# Mutating a nanobody against the regulatory protein ArsR

The target was the regulatory protein ArsR from Alphaproteobacteria, or possibly one domain of it, with the sequence: MQSALTLLSALAEPTRLAAVRLLWDGHEHCVCELVRVLGVTQSRMSRHMAVLKQAGVVVDRRDAQWVRYRRNPELPAEQATIINAVLTTLDASSNRRAA

The starting binder was a nanobody (VHH) of 125 residues: QVQLVESGGGVVQPGRSLRLSCAASGSTANILLLGWYRQAPGKQRELVASIASPLGIINYADSVKGRFTISRDNSKNTMYLQMNSLKPEDTAVYYCYAFKRDSSSYYSGSTYDYWGQGTQVTVSS

Predicted structure:
Amino acid sequence: MQSALTLLSALAEPTRLAAVRLLWDGHEHCVCELVRVLGVTQSRMSRHMAVLKQAGVVVDRRDAQWVRYRRNPELPAEQATIINAVLTTLDASSNRRAA
Amino acid sequence: QVQLVESGGGVVQPGRSLRLSCAASGSTANILLLGWYRQAPGKQRELVASIASPLGIINYADSVKGRFTISRDNSKNTMYLQMNSLKPEDTAVYYCYAFKRDSSSYYSGSTYDYWGQGTQVTVSS
């Protein structure tokens, strides 16, 4: 139960939710790419990614002078299901607004 | 491959308006960001406005906030920049920009930058 609340709290922020949407392509993204796409300062982006990492949603890797993020491959199946459902809801809303 | 074609540039007096258009064609799936950049002679190319796909997040450079509006029509694969209250410092070549991630690639460097040819905007009294 505590992990579910932690997960939902981590997702309940527009920048973090958008970052999760981007990272669910299965690839690593450097923080610089997230900053460019999401239009926030690097310091704000790093703080958001720390919240997602603390919640177990993403993992990071230092590659020389860069920090790279990807979805957590060790996510429990139940948490992955919650995240996928949230992302499906986002995709449906985007389709309605684009139509 | 994404092809971007700008139109709508021209010469106008200060205080007037212009509307730029950018038509996108080709493999337009998985575009994460659409935007407008500009470059004045002897200056670095700078972001003017952008719109991100996941949530439709819009960002503007401080110098254009309140004067410029970015929008898109997904049914026409077209992005617009409405430029109101133009100033001489807005004089530049304006480039349409797309940032795309290829879902078939597994490398972190699988992102692609696409640029239009540019359209000249000149604001002179």
């Amino acid at each position: 139960m505590q992990s579910a609340l932690t997960l939902l709290s981590a997702l309940a922020e527009p920048t973090r939710l958008a970052a999760v949407r981007l990272l669910w392509d299965g690839h690593e993204h450097c923080v610089c790419e997230l900053v460019r796409v999401l239009g926030v300062t690097q310091s704000r982006m790093s703080r958001h990614m720390a919240v997602l990492k603390q919640a177990g949603v993403v993992v990071d890797r230092r590659d020389a002078q860069w920090v790279r993020y990807r979805r957590n491959p060790e996510l429990p199946a139940e948490q992955a299901t919650i995240i996928n459902a949230v992302l499906t809801t986002l995709d449906a809303s985007s389709n309605r607004r684009a139509a | 491959q994404v092809q971007l074609v700008e139109s709508g540039g021209g010469v106008v007096q200060p205080g007037r308006s212009l509307r730029l258009s950018c038509a996108a064609s080709g493999s337009t799936a998985n575009i994460l960001l659409l935007g407008w950049y500009r470059q004045a002679p002897g200056k670095q190319r700078e972001l003017v406005a952008s719109i991100a796909s996941p949530l439709g997040i819009i960002n503007y450079a401080d110098s254009v906030k309140g004067r410029f509006t970015i929008s898109r029509d997904n049914s026409k694969n077209t992005m617009y920049l409405q430029m109101n209250s133009l100033k001489p410092e807005d004089t530049a070549v304006y480039y349409c920009y797309a940032f795309k991630r290829d879902s078939s690639s597994y490398y972190s460097g699988s992102t692609y930058d696409y640029w239009g040819q540019g359209t000249q905007v000149t604001v002179s009294s």

Residues are numbered sequentially along each chain, not by an antibody scheme. Every structure and every effect on binding described here was computed, and none was measured.

In the starting model, the site was mostly helical, with a loop contributing target H27 and H29. From the nanobody's CDR1, L32 and L33 rested on target V37. In CDR2, P54 lay against target R21 and L22, and L55 against target A18 and L90. CDR3 supplied the polar interactions: Y97 hydrogen-bonded to target R36, D113 formed a salt bridge with the same arginine, and R101 paired with target D25 and E33. Also in CDR3, F99 touched target V37, while S105 and Y106 met target H27.

Each round mutated the current lead, meaning the best design so far, and was judged against it. Mutations were carried forward only if predicted affinity rose.

Round 1. The first mutation was N59→Y in CDR2, where the asparagine had only grazed target L38 and G39. Predicted affinity fell, and the starting design remained the lead. The mutant could not be placed reliably on the target, so there were no new contacts to interpret. An aromatic ring may have been too bulky for this edge of the interface.

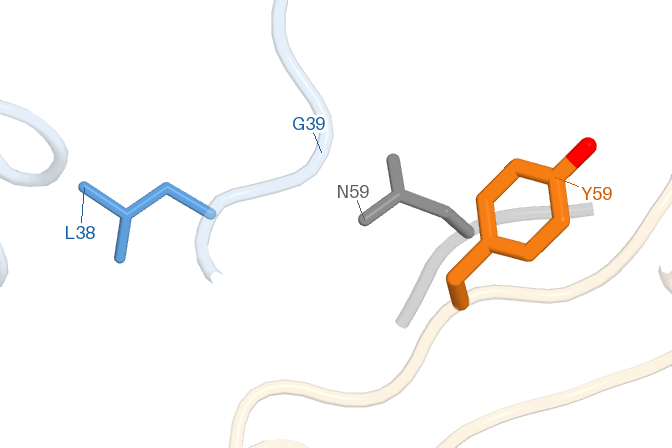
Binder N59→Y beside target L38 and G39, with the old side chain in gray, the new one in orange and target residues in blue. These views use one predicted model apiece and draw its polar contacts as dashes; the description keeps to bonds found in a majority of the models.

Round 2. R101→L replaced the CDR3 arginine that formed salt bridges with target D25 and E33 and lay against target H27 and H29. The result was a fall in predicted affinity, and the arginine stayed. No dependable model of the complex emerged. Leucine offers a hydrocarbon surface but no charge, so the loss of pairing with the two acidic residues was a plausible cause.

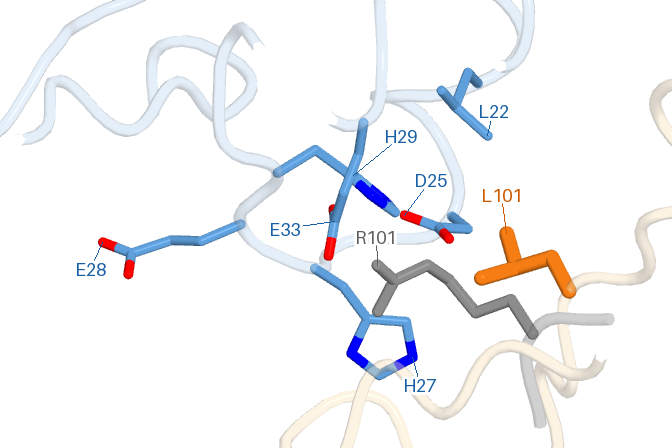
Binder R101→L among target D25, H27, E28, H29 and E33.

Round 3. Two CDR2 mutations were made together, P54→V and G56→A. The proline had touched target R21 and L22, while the glycine had no consistent partner. Predicted affinity rose, and the double mutant became the current lead. V54 met the same two target residues, and A56 just reached target S94. Such similar contacts did little to explain the gain. Proline restricts the backbone and glycine frees it, so replacing them may have changed how the loop sat, but this round could not divide the credit.

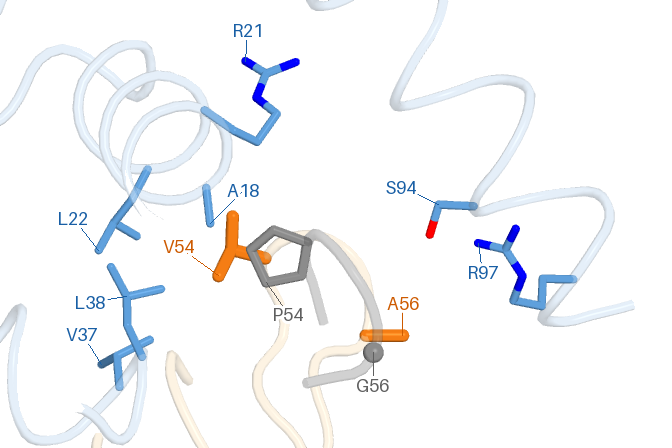
Binder P54→V and G56→A, with target residues including A18, R21, L22 and S94.

Round 4. I57→Y enlarged a CDR2 residue that had made only glancing contact with target A18 and L38. Predicted affinity fell, and the mutation was discarded. The tyrosine nevertheless settled against both residues and added a hydrogen bond to target T15. These contacts did not account for the loss, although fitting the ring may have carried a cost elsewhere in the loop.

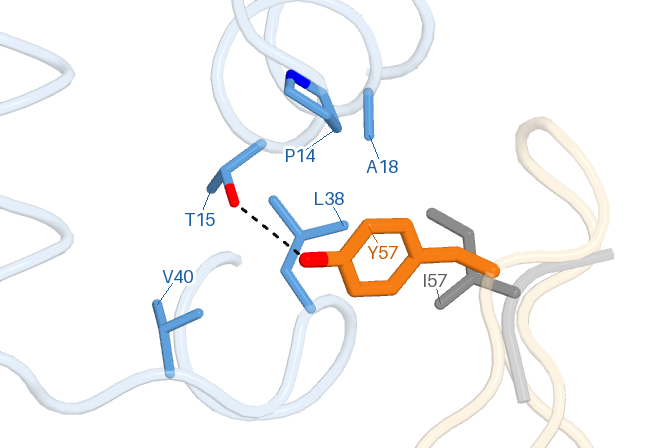
Binder I57→Y near target P14, T15, A18, L38 and V40.

Round 5. L55→R was combined with N59→Q. In the lead, L55 lay against target A18, R21 and L90, and N59 skimmed target V37, L38 and G39. Predicted affinity fell sharply, and neither mutation was kept. The binding geometry was too uncertain to read. An arginine at position 55 would bring positive charge to a largely nonpolar patch beside target R21, a likely penalty, though the glutamine may also have contributed.

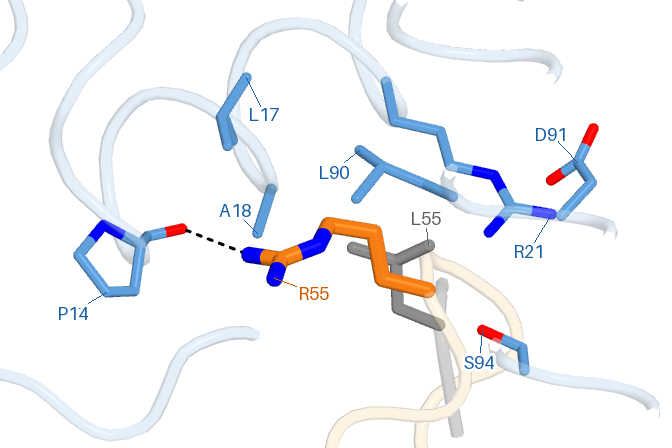
Binder L55→R, with target residues including L17, A18, R21, L90 and D91.

Round 6. The next pair, R101→N and Y107→F, lay in CDR3. In the current lead, R101 formed a salt bridge with target E33, hydrogen-bonded to the backbone of target E28 and touched target H27 and H29. Y107 rested on target E28 and R70. With both changed, predicted affinity fell, so the lead stood. N101 made a hydrogen bond to target H29 in place of the arginine's wider network, and F107 had no lasting contact. As in round 2, a long, charged side chain had been removed, but here its effect could not be separated from that of the second mutation.

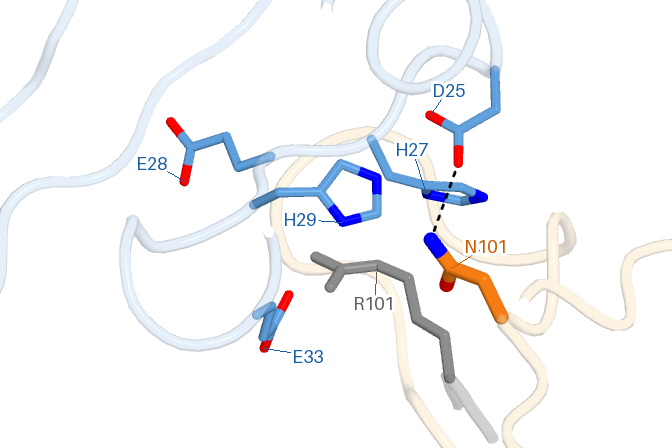
Binder R101→N beside target D25, H27, E28, H29 and E33.

Round 7. A56→S added a hydroxyl group to the CDR2 alanine that lightly touched target S94. Predicted affinity was essentially unchanged, and alanine was retained. Serine made the same marginal contact, while elsewhere binder R101 lost its contact with target H27. Position 56 appeared to accept either small side chain, probably because it lay at the rim of the site.

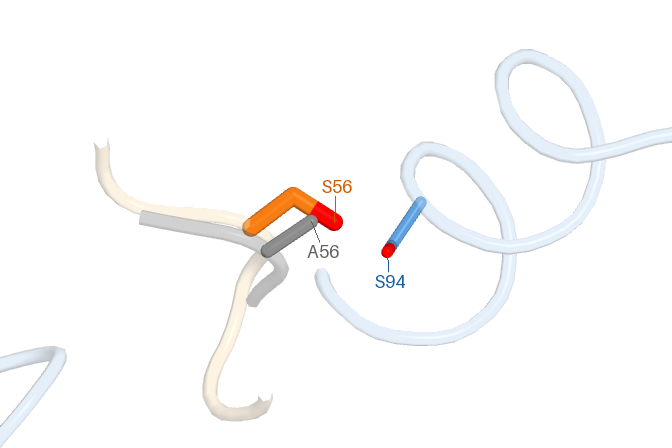
Binder A56→S next to target S94.

Round 8. I57→K put a flexible, charged side chain where isoleucine had brushed target A18 and L38. Predicted affinity fell, and I57 stayed. The lysine donated a hydrogen bond to the backbone of target L38, which may not have repaid the cost of bringing a charge near nonpolar residues. Since tyrosine had also gained a hydrogen bond and fared worse, the branched isoleucine may instead have mattered for the shape of CDR2.

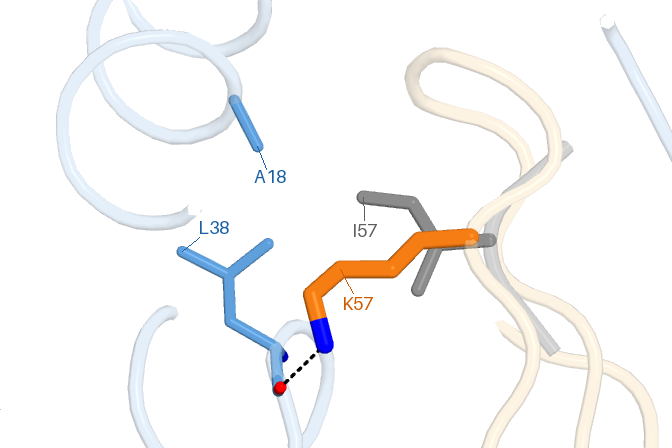
Binder I57→K with target A18 and L38.

Round 9. A52→I introduced a larger, branched side chain at a CDR2 position in faint contact with target V37. There was a steep fall in predicted affinity, and the mutation was dropped. Modelling gave no trustworthy arrangement of the two proteins. One reading was that the space holding the alanine's methyl group had little room to spare.

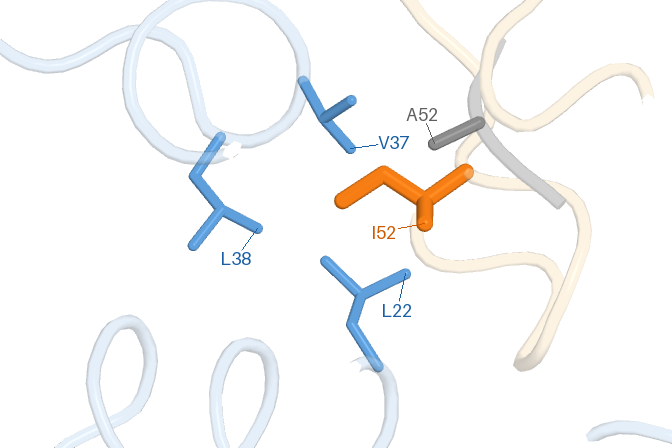
Binder A52→I near target L22, V37 and L38.

Round 10. T111→L replaced a CDR3 threonine that lay against target E33. Predicted affinity rose, and L111 joined V54 and A56 in the current lead. The leucine touched the same glutamate and gained no new partner, leaving the cause uncertain. Glutamate has a nonpolar stem beneath its charged tip, and leucine may have covered that stem better than the shorter, more polar threonine.

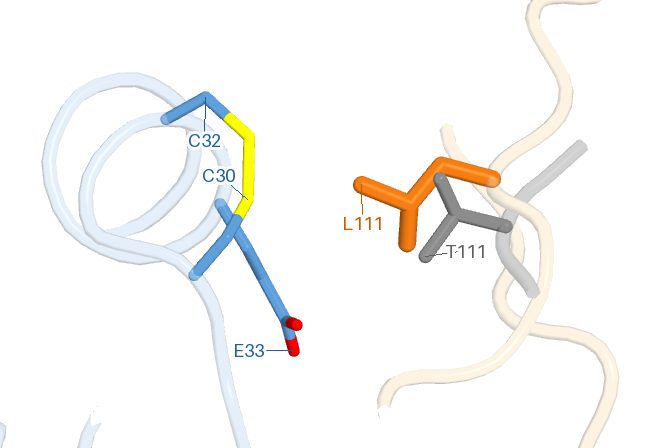
Binder T111→L beside target C30, C32 and E33.

Round 11. L55→I and N59→K were made together in CDR2. The leucine had contacted target A18, R21 and L90, and the asparagine had just reached target L38 and G39. Predicted affinity fell, and both mutations were set aside. I55 still met target A18 and R21 but no longer L90, while K59 leaned on target G39. The lost hydrophobic contact was a reasonable suspect, although the lysine could equally have been responsible.

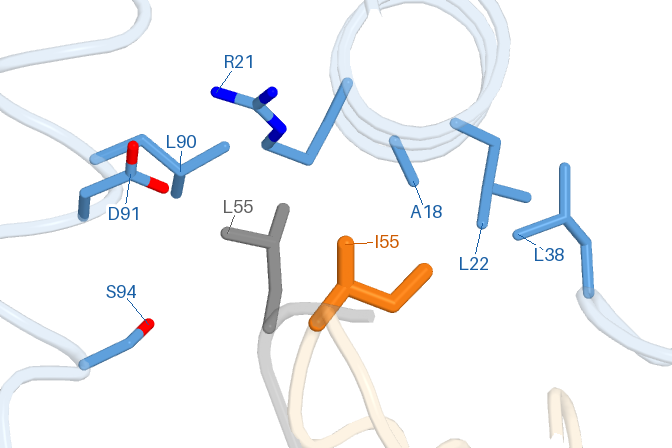
Binder L55→I, with target residues including A18, R21, L22 and L90.

Round 12. L55→W, made alone, placed an indole ring where leucine had met target A18, R21 and L90. Predicted affinity rose, making this variant the current lead. W55 kept those partners, extended to target L17, L87 and S94, and hydrogen-bonded to target D91. Binder V54 also gained contact with target A18. The broad ring probably covered this helical, largely hydrophobic surface more fully, and its NH group suited the nearby carboxylate. That reading was consistent with the poorer results for the pairs containing charged arginine or compact isoleucine here.

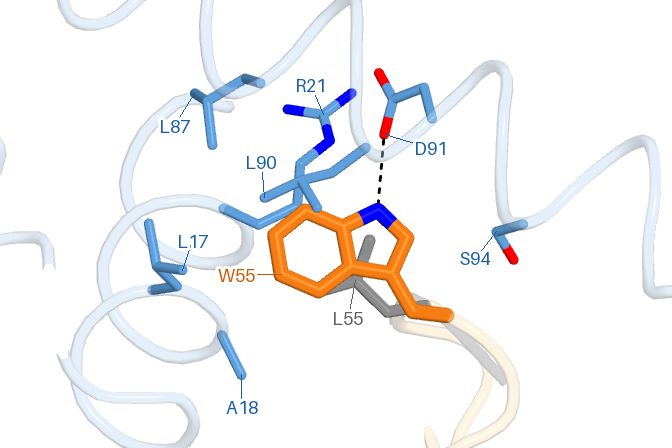
Binder L55→W among target L17, A18, R21, L87, L90, D91 and S94.

Round 13. S108→T added a methyl group to a CDR3 serine in marginal contact with target C30 and R68. Predicted affinity held about level, and the lead kept its serine. The threonine had no persistent contact with the target, which suggested that the serine's light touches had contributed little.

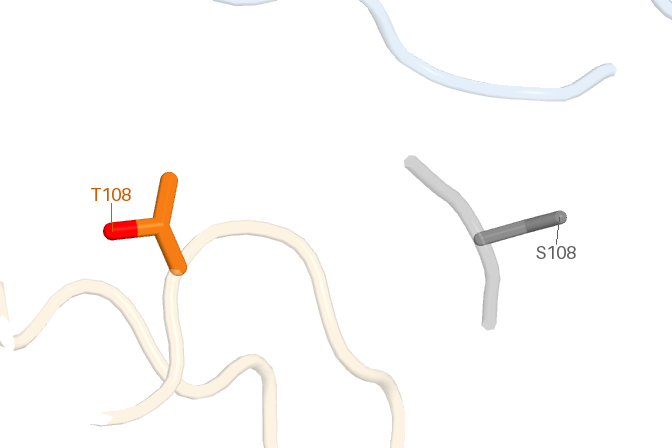
Binder S108→T, with the old binder superimposed on the new pose and no target residue near enough to be drawn.

Round 14. L33→E put an acidic side chain into CDR1, where the leucine had rested on target V37. Predicted affinity fell a long way, and the mutation was rejected. The new glutamate did form a salt bridge with target R36, but the contact with V37 disappeared. Binder Y97 also lost its hydrogen bond to target R36, and binder R101 its contact with target H29. The glutamate probably gave up useful hydrophobic packing only to compete for an arginine that already had partners.

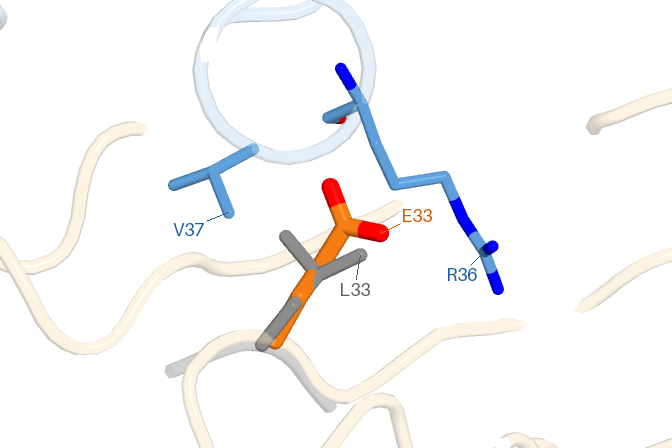
Binder L33→E beside target R36 and V37.

Round 15. L32→I altered the branching of the neighbouring CDR1 residue, which touched target E33 and V37. Predicted affinity stayed much the same, so L32 was retained. Isoleucine reached both of the same partners, implying that either shape of aliphatic side chain could serve here.

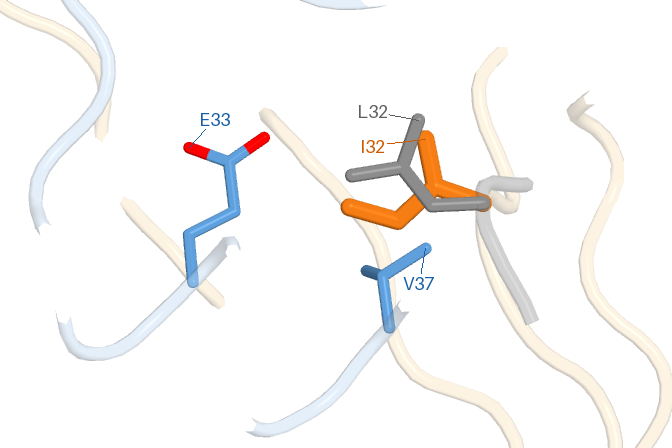
Binder L32→I with target E33 and V37.

Round 16. A52→L replaced the CDR2 alanine that grazed target V37, this time with a side chain that branches farther from the backbone than isoleucine does. Predicted affinity fell steeply, and the alanine stayed. Leucine lay against target V37 and L38, contacts that looked favorable in themselves. Together with round 9, the result pointed to size as the problem: either larger residue may have crowded the surrounding interface.

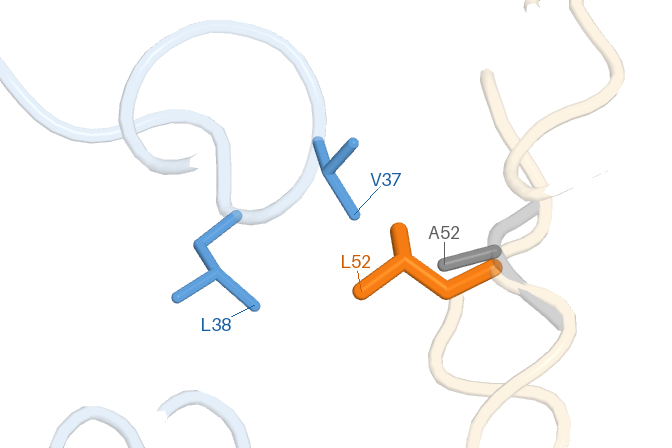
Binder A52→L next to target V37 and L38.

Round 17. F99→I and S108→D were combined in CDR3. The phenylalanine had spanned target E33, R36 and V37, while the serine lightly touched target C30 and R68. Predicted affinity fell, and the lead was unchanged. The nanobody shifted on the target, with I99 touching only R36 and D108 finding no regular partner. Binder L33 and A52 gained contact with target L38, and binder L47 with target G39. However, binder L32 left target E33, and the hydrogen bonds from Y97 to target R36 and from R101 to the backbone of target E28 were lost. Removing the ring may have unseated the interface, but an effect of the new negative charge could not be excluded.

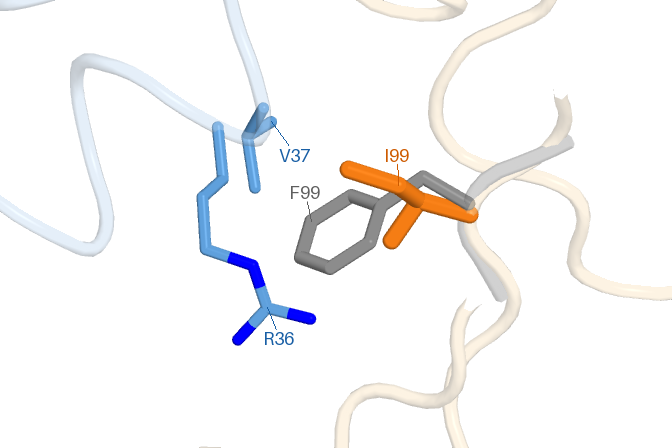
Binder F99→I near target R36 and V37, with the old binder superimposed on the new pose.

Round 18. V54→P restored the original CDR2 proline in place of a valine that now touched target A18, R21 and L22. Predicted affinity fell sharply, and valine was kept. No reliable bound structure was obtained. Proline lacks a backbone NH and restricts rotation, so it may have distorted the loop next to W55. This single change showed that valine mattered in the current lead and suggested a role for it in round 3, although the surrounding sequence had changed since then.

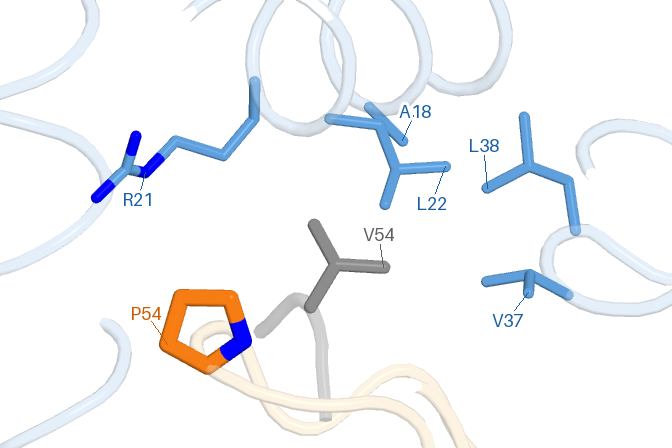
Binder V54→P among target A18, R21, L22, V37 and L38.

The best design overall was the lead from round 12, carrying P54→V, L55→W, G56→A and T111→L: QVQLVESGGGVVQPGRSLRLSCAASGSTANILLLGWYRQAPGKQRELVASIASVWAIINYADSVKGRFTISRDNSKNTMYLQMNSLKPEDTAVYYCYAFKRDSSSYYSGSLYDYWGQGTQVTVSS

Its predicted affinity was far higher than that of the starting nanobody, and its interface was modelled with moderate confidence.

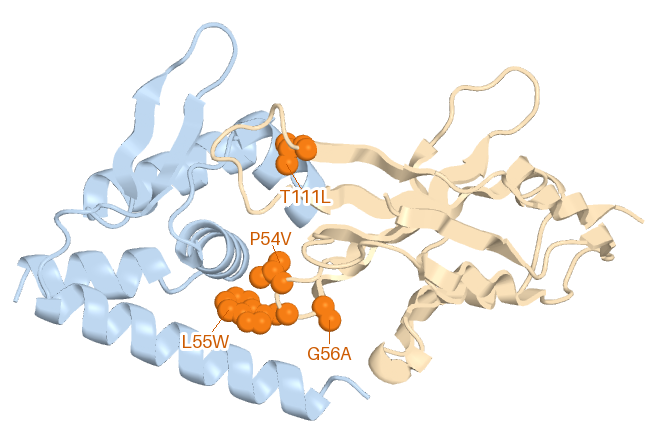
The whole final complex, with the target in pale blue, the binder in pale orange and the side chains that differ from the start as orange spheres.

Taken together, the predictions favored a binder that covered the target's helices with hydrophobic side chains and paired with the charges beside them. In CDR2, this meant valine rather than proline at 54 and tryptophan at 55, spread across target L17, A18, R21, L87 and L90 and hydrogen-bonded to D91. Around target V37, the preferred design had leucine or isoleucine at binder position 32, leucine at 33 and phenylalanine at 99, though the last was never changed alone. Leucine was favored over threonine at 111, against target E33. The polar side of the interface rested on binder R101, paired with target E33, and on binder Y97 and D113, which engaged target R36 but were never mutated.

The predictions tolerated modest substitutions at binder positions 56 and 108. They disfavored bulk at 52, an acidic residue at 33, removal of the arginine at 101, and tyrosine or lysine at 57. They also gave no reason to replace binder N59, which hydrogen-bonded to the backbone of target L38 in the final model. An extra hydrogen bond or salt bridge was not enough by itself: predicted affinity rose where a nonpolar side chain kept its predecessor's partners and appeared to fit the site better.